The target is a Tc1-like transposase DDE domain-containing protein from Gammaproteobacteria.

Target sequence: MGLDNVDVWFQDEARFGQQNTTTRLWAKRGSRSRAVKQQQFEYAYLFGSVCPARGIGEALVVPRVNKDTMVEHLKQISTATEKGRHAVVIMDGASWHTDDIAEQFSNVSTIKLPPYSPELNPIEQVWSWLRQHYLANQSFTDYDDIVAKICAAWNRFLDSSKRVTKMCSRRWIELTS

Starting minibinder sequence: QRRRRRIFLIFAEALLKLLKEQKNPIVRAGLLLAFRFFFFFFDDDDDDEAEEIFREFYKAFKQ

Predicted complex (target, then binder):
């Protein structure tokens, strides 16, 4: 298997959402309603992977993280991987990332990184970008709104990653010749 | 600047350690490609130390 037939993917999970201030109205005829603010938490989890060499990515937005969700995410990567190619997925060592999670996919292998600070995973730069440039000044009305905004931000990010791939290939060729 | 360089060195060393332990050629290819992306994404200048680590990684890959 040559380098030309392997796709590398960086995968991580991230949580998005906010502590919502829920206004609860007392409906009274002839009076202005006054809300009692109530603290609530609404979150969605993004399973996100990017393949920088191909400028593609896959995302799965779910209410909870677990092994079944990771398997569905790996299925996305398996399906996105062209015939005759193999995906190698770089991920952290979270407890639901068992060593055998990719065994059902003949074109997917996983690499669990040793324990590191999250800021060292390259995909953490993707999360930071999404939070800072697209989601930072937004409030979310409900779970469906969280999902829609995450998906929009994810798609916008994917358009920006293609140049990184091209530049990396040129530099690598120079060092190996 | 110094923080970015430290992050690069730590991650590159982790990938190098994994590469030296891995025998599956598909996974080894994935490690090399991950390193190429990380090197490009976090490279900040024409640092000779960064170039040396890059060559060391490739040497380990060829073994």
């Amino acid at each position: 298997m040559g380098l030309d037939n392997v796709d590398v993917w960086f995968q991580d999970e991230a949580r998005f959402g906010q502590q919502n201030t829920t206004t609860r109205l007392w409906a009274k005829r002839g009076s202005r309603s006054r809300a009692v603010k109530q603290q609530q938490f609404e979150y969605a989890y993004l399973f996100g992977s990017v393949c920088p060499a191909r400028g593609i990515g896959e995302a799965l937005v779910v209410p909870r993280v677990n092994k079944d969700t990771m398997v569905e995410h790996l299925k996305q990567i398996s399906t996105a991987t062209e015939k005759g190619r193999h995906a190698v997925v770089i991920m952290d060592g979270a407890s639901w990332h068992t060593d055998d999670i990719a065994e059902q996919f003949s074109n997917v292998s996983t690499i669990k990184l040793p324990p590191y600070s999250p800021e060292l995973n390259p995909i953490e730069q993707v999360w930071s970008w999404l939070r800072q440039h697209y989601l930072a000044n937004q409030s979310f009305t409900d779970y469906d709104d969280i999902v829609a905004k995450i998906c929009a931000a994810w798609n916008r990010f994917l358009d920006s990653s293609k140049r990184v791939t091209k530049m990396c290939s040129r530099r690598w060729i120079e060092l190996t010749s | 600047q110094r923080r970015r360089r430290r992050i690069f060195l730590i991650f590159a060393e982790a990938l190098l350690k994994l590469l030296k332990e891995q025998k599956n050629p598909i996974v080894r290819a994935g490690l090399l490609l991950a390193f190429r992306f990380f090197f490009f994404f976090f490279d900040d200048d024409d640092d000779d130390e960064a170039e040396e680590i890059f060559r060391e990684f490739y040497k380990a890959f060829k073994q």

All structures and effects on binding described here are computed by a model, not measured.

## Round 1

Problem: Is the binder change p.Phe54Leu + p.Phe61Ile enhancing, neutral or detrimental for predicted affinity?

Solution: Detrimental. Phe54 rests on target Leu175 and Phe61 on target Leu3. Both smaller replacements in helix 3 lose contact, probably for lack of reach. The starting sequence remains the working design.

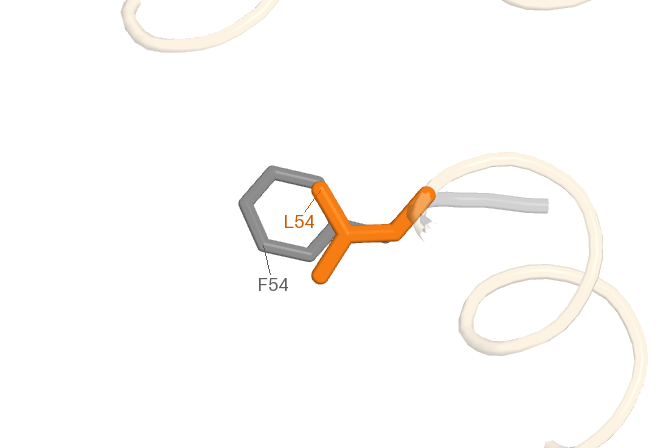
Binder p.Phe54Leu, old side chain gray and new orange, with no target residue (blue in close-ups) near enough to draw. Here and below, any dashes link polar atoms that lie close in one sampled model; the description keeps to bonds found in a majority of the models.

## Round 2

Problem: Is p.Leu18Trp + p.Phe37Val + p.Phe38Tyr + p.Phe61Leu affinity-enhancing, affinity-reducing or affinity-neutral?

Solution: Strongly affinity-reducing, the model predicts. The original residues cover target Pro114, Phe10, Pro52, Pro122 and Leu3, all nonpolar. The variant cannot be placed reliably, so no single mutation takes the blame.

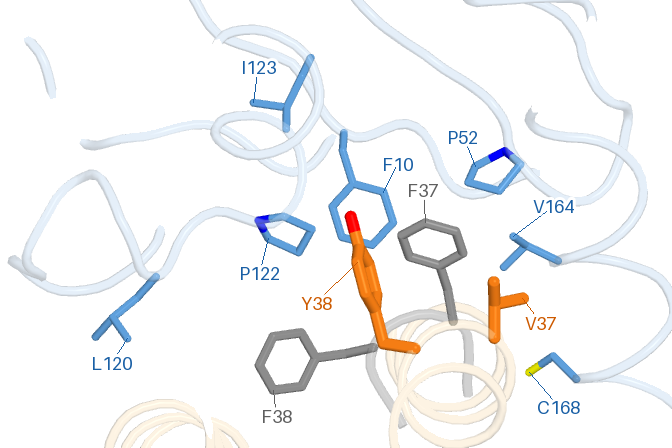
p.Phe37Val + p.Phe38Tyr with target Phe10, Pro52 and Pro122.

## Round 3

Problem: Does p.Ile7Val + p.Asp46Glu raise, lower or preserve predicted binding?

Solution: Roughly preserves it. Val7 in helix 1 keeps target Leu120 and adds Ser117, while loop position 46 makes no lasting contact either way. These conservative mutations are not kept.

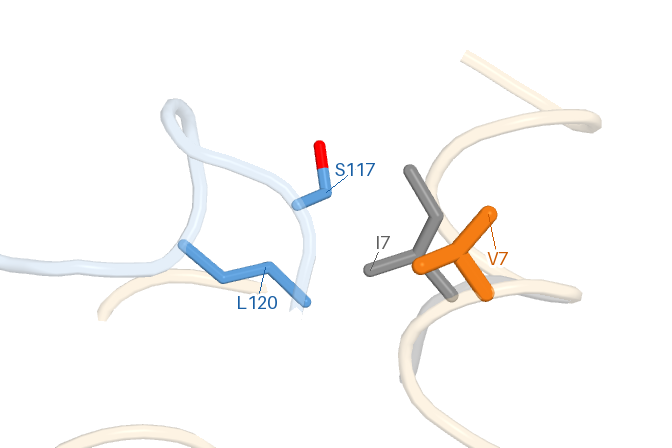
p.Ile7Val with target Ser117 and Leu120.

## Round 4

Problem: How would you classify p.Ile26His + p.Gly30Val + p.Phe40Trp + p.Phe42Leu?

Solution: Detrimental to predicted affinity. In helix 2, Ile26 meets target Met1 and His86, and Phe40 meets target Met167. Gly30 grazes target Val6, Val8 and Val88, where valine might not fit, but the variant's placement is uncertain.

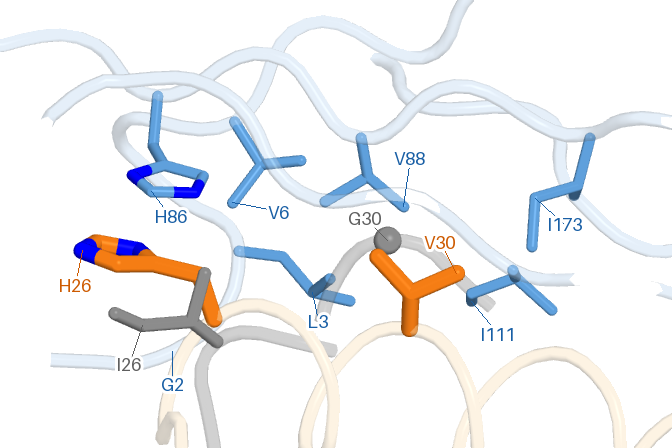
p.Ile26His + p.Gly30Val with target Val6, His86 and Val88.

## Round 5

Problem: Which category fits p.Arg36Lys + p.Phe37Leu + p.Phe39Ala + p.Phe54Glu?

Solution: Affinity-reducing, by prediction. Arg36 lies against target Trp172, and the three phenylalanines against target residues including Phe10, Arg171 and Leu175. Removing three rings plausibly costs buried surface, though no dependable structure confirms it.

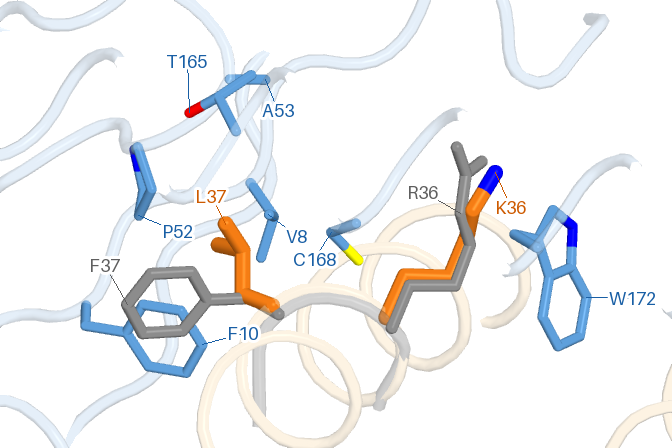
p.Arg36Lys + p.Phe37Leu with target Phe10, Pro52 and Trp172.

## Round 6

Problem: What does p.Leu18Met + p.Leu33Phe do to predicted binding?

Solution: Lowers it. Leu18 touches target Pro114, and Leu33 nestles among target Leu3, Val6 and Val8. Both replacements are hydrophobic, so shape may be the trouble, but the new arrangement is unresolved.

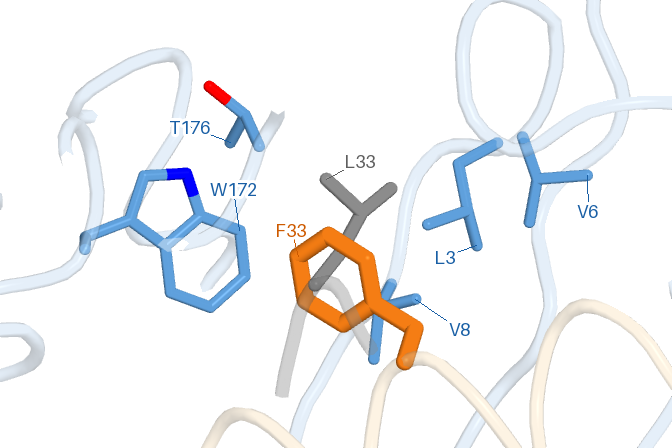
p.Leu33Phe with target Leu3, Val6 and Val8.

## Round 7

Problem: Is p.Ala14Asp + p.Phe41Gly enhancing, neutral or detrimental?

Solution: About neutral for predicted affinity. Asp14 gains target Pro114, while Gly41 gives up target Gln125. Target Leu113 passes from binder Phe11 to Phe38, and binder Ala29 loses target Val6. Gains and losses may cancel, and the working design stays unchanged.

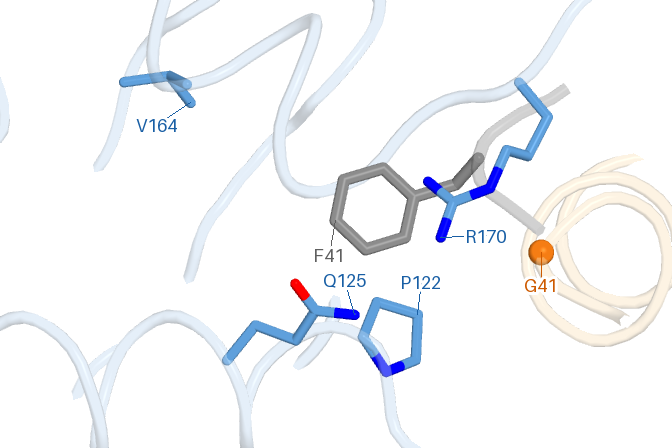
p.Phe41Gly with target Gln125 and Arg170.

## Round 8

Problem: How would you categorise p.Ala29Ile + p.Phe38Trp?

Solution: Affinity-enhancing in the model. Where Ala29 reaches only target Val6, Ile29 adds Gly2 and Leu3. Trp38 exchanges target Pro122 for Phe10, Ile90 and Leu113, and hydrogen-bonds to the target's Leu120 backbone, which a phenylalanine ring cannot do. Both larger side chains may fill spare room, and both enter the working design.

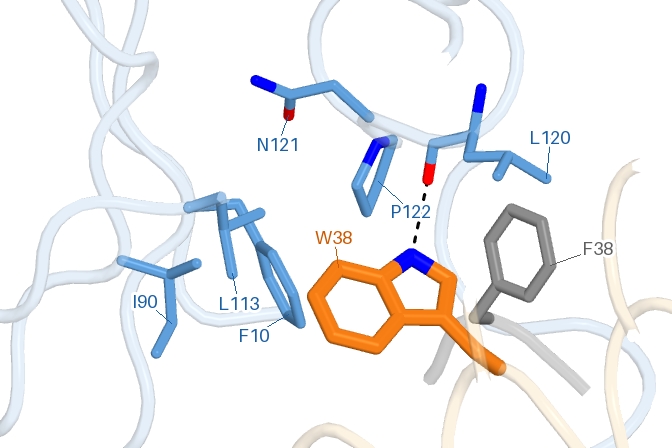
p.Phe38Trp with target Phe10, Ile90, Leu113 and Leu120.

## Round 9

Problem: Does p.Val27Ala + p.Leu32Arg raise, lower or preserve predicted binding?

Solution: Lowers it sharply. Val27 sits on target Ile111, and Leu32 brushes target Leu3. Shrinking one and charging the other probably suits these nonpolar partners poorly, although no trustworthy complex emerges.

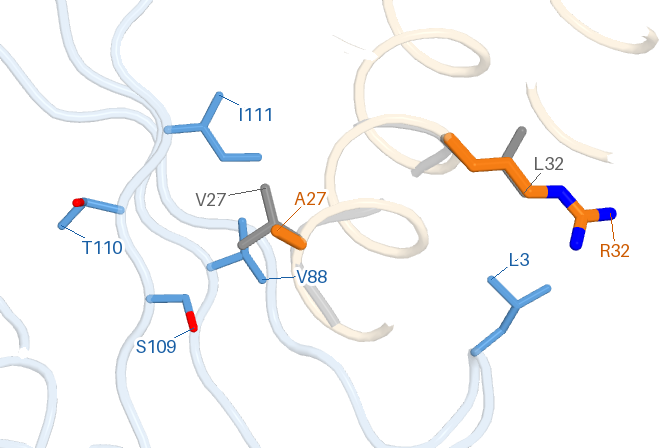
p.Val27Ala + p.Leu32Arg with target Leu3 and Ile111.

## Round 10

Problem: How would you classify p.Phe11Met + p.Ala14Thr + p.Gln22Glu + p.Val27Ile?

Solution: Enhancing for predicted affinity. Met11 retains target Leu113, Tyr116 and Leu120, and Thr14 firms up a glancing contact with target Pro114. Ile27 keeps target Ile111, which loop residue 22 stops grazing. Snugger packing may explain the gain, but none is tested alone. All four carry forward.

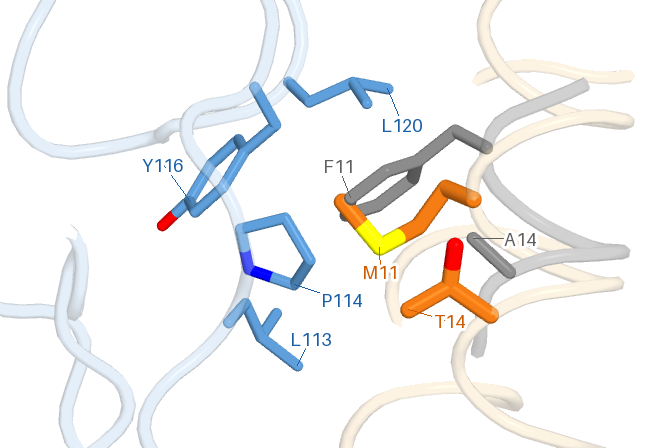
p.Phe11Met + p.Ala14Thr with target Leu113, Pro114, Tyr116 and Leu120.

## Round 11

Problem: Is p.Leu33Asn + p.Phe37Asp affinity-enhancing, affinity-reducing or affinity-neutral?

Solution: Strongly affinity-reducing, by prediction. Leu33 covers target Leu3, Val6 and Val8, and Phe37 covers target Phe10, Pro52, Pro122 and Cys168. The variant has no reliable placement, but burying an amide and a carboxylate here would likely be costly.

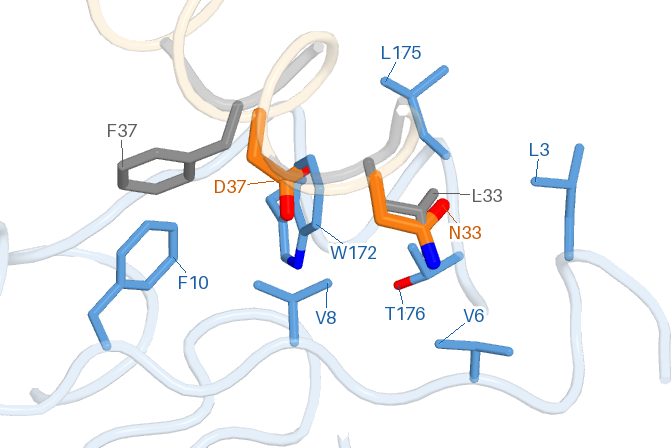
p.Leu33Asn + p.Phe37Asp with target Val6, Val8 and Phe10.

## Round 12

Problem: What does p.Ile7Leu + p.Trp38Arg do to predicted binding?

Solution: Lowers it. Leu7 loosens contact with target Ser117 and Leu120. Arg38, probably ill suited to a nonpolar site, loses tryptophan's packing and hydrogen bond. The binder shifts, gaining some contacts but pulling Met11 off target Leu113 and Phe37 off target Pro122.

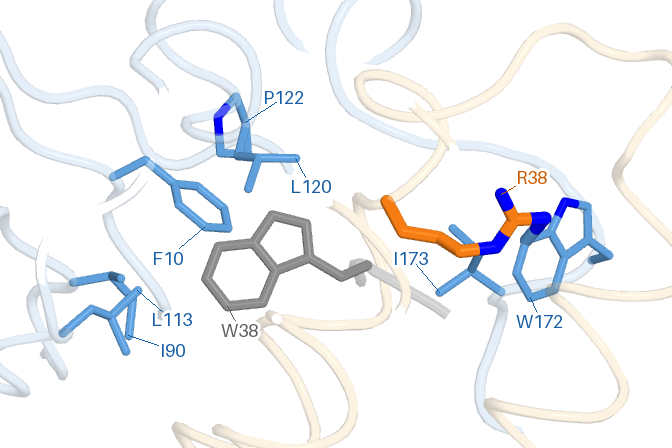
p.Trp38Arg with target Phe10, Leu113 and Leu120.

## Round 13

Problem: Is p.Ile29Lys + p.Leu33Ala + p.Phe37Leu + p.Phe42Leu enhancing, neutral or detrimental?

Solution: Highly detrimental to predicted affinity. These helix 2 residues span the target from Leu3 and Val6 across Phe10 to Leu120. One new charge and three smaller side chains probably erode that hydrophobic face, though the resulting geometry is uncertain.

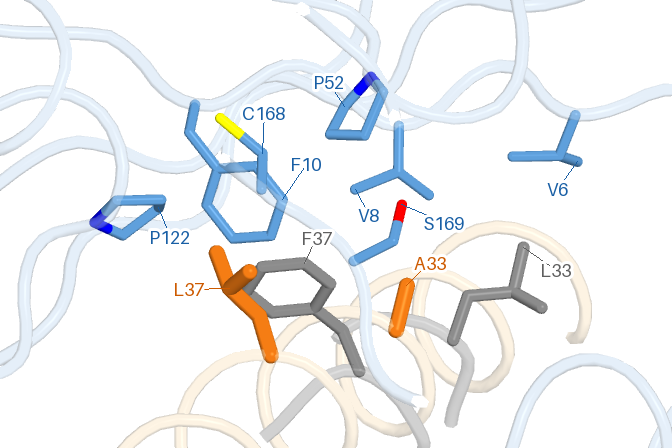
p.Leu33Ala + p.Phe37Leu with target Val6, Val8, Phe10 and Pro52.

## Round 14

Problem: Which category fits p.Met11Pro + p.Phe40Asp?

Solution: Affinity-reducing in the model. Pro11 keeps only target Leu120 and may distort helix 1. Asp40 loses the ring's contact with target Arg171 and forms no steady salt bridge in exchange. Binder Leu33 also leaves target Leu3.

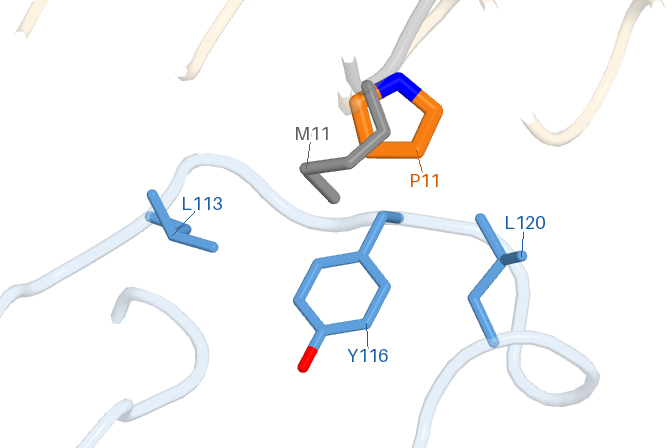
p.Met11Pro with target Leu113, Tyr116 and Leu120.

## Round 15

Problem: Does p.Met11Val + p.Phe42Tyr raise, lower or preserve predicted binding?

Solution: Lowers it. Val11 seems too short to reach target Leu113, Tyr116 and Leu120, and Tyr42 loses target Glu119 and Leu120. A new contact between binder Phe39 and target Leu175 does not compensate.

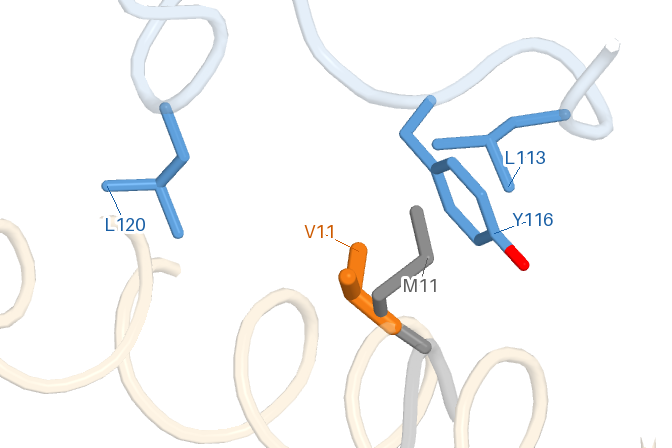
p.Met11Val with target Leu113, Tyr116 and Leu120.

## Round 16

Problem: How would you classify p.Ile26Leu + p.Phe37Trp?

Solution: Detrimental to predicted affinity. Leu26 retains target Met1 and His86. Trp37 holds target Phe10 and Pro52 but loses Pro122 and Cys168, suggesting that the larger ring seats less well.

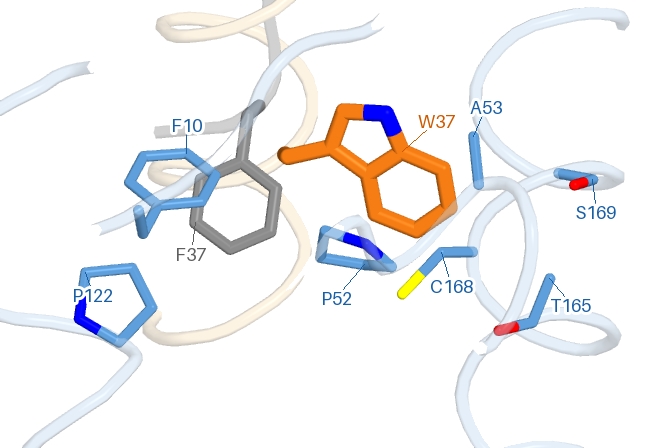
p.Phe37Trp with target Phe10, Pro52, Pro122 and Cys168.

## Round 17

Problem: How would you categorise p.Arg36Glu + p.Phe41Gln?

Solution: Affinity-enhancing, the model predicts. Glu36 gives up target Trp172, and Gln41 trades a faint touch on target Met167 for light contacts from Cys168 to Arg171. Binder Leu33 loses target Leu3. These contacts do not explain the gain, though less positive charge near the target's arginines might help. Both mutations join the working design.

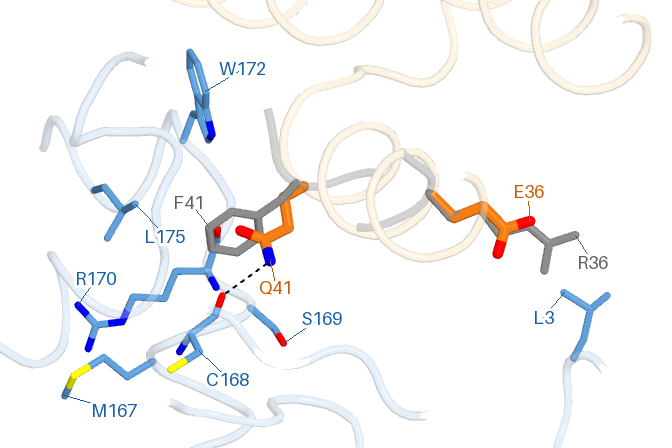
p.Arg36Glu + p.Phe41Gln with target Met167, Cys168, Arg170 and Trp172.

## Round 18

Problem: What does p.Arg4Tyr + p.Leu33Lys do to predicted binding?

Solution: Lowers it greatly. Position 4 swaps a light touch on target Glu119 for packing on Trp172. Where Leu33 lies on target Val6 and Val8, Lys33 hydrogen-bonds to the target backbone at Leu3 and Val6. Those bonds may not repay the cost of placing a charge among nonpolar side chains.

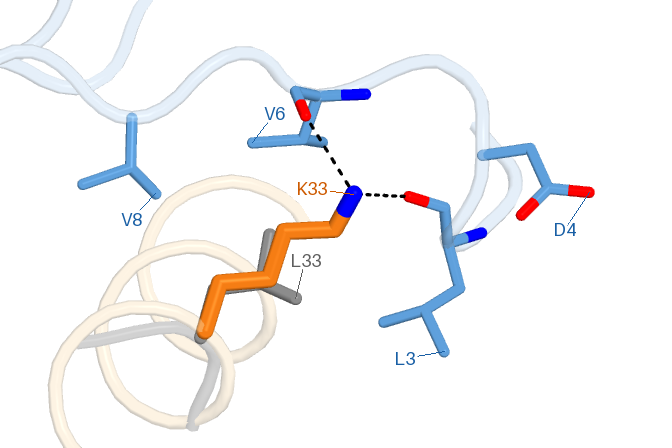
p.Leu33Lys with target Leu3, Val6 and Val8.

## Round 19

Problem: Is p.Leu33Met + p.Ala34Asp enhancing, neutral or detrimental?

Solution: Highly detrimental to predicted affinity. Leu33 meets target Val6 and Val8, and Ala34 tucks against target Ile90. Aspartate may bury a charge and methionine may fit poorly, but no dependable structure separates these explanations.

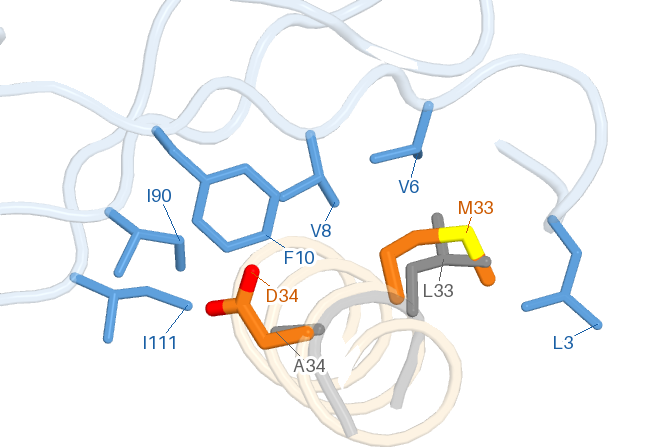
p.Leu33Met + p.Ala34Asp with target Val6, Val8 and Ile90.

## What the target wants

The best design combines the mutations of rounds 8, 10 and 17. It is predicted to bind far better than the start, with a confidently modelled interface.

Final sequence: QRRRRRIFLIMAETLLKLLKEEKNPIIRIGLLLAFEFWFFQFDDDDDDEAEEIFREFYKAFKQ

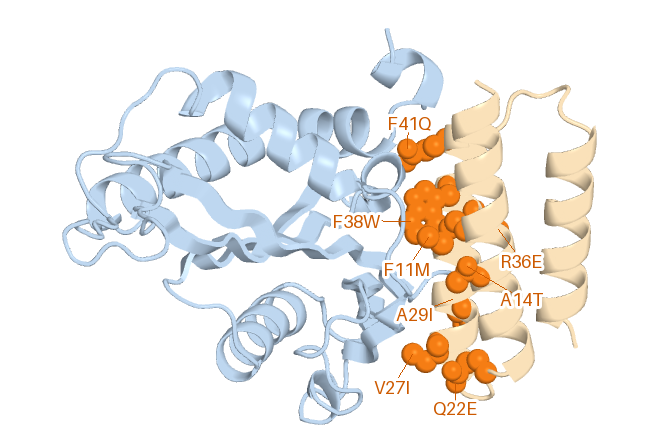
The final complex, target pale blue and binder pale orange, with side chains that differ from the start as orange spheres.

The predictions favor a hydrophobic face on binder helix 2: isoleucines at 26, 27 and 29, leucine at 33, alanine at 34, phenylalanine at 37 and tryptophan at 38. Both rings meet target Phe10, and the tryptophan also hydrogen-bonds to the target's Leu120 backbone. On helix 1, they favor a long nonpolar side chain such as Met11 against target Leu113, Tyr116 and Leu120, with Thr14 on target Pro114. Polar residues are accommodated at binder positions 36 and 41.

The predictions argue against charges at binder positions 29, 32, 33, 34, 37 and 38, and against proline or valine at 11. Every variant replacing Leu33 or Phe37 fares worse, even with hydrophobic substitutes, so shape appears to matter too. Because the mutations always come in groups, each single-position preference remains an inference.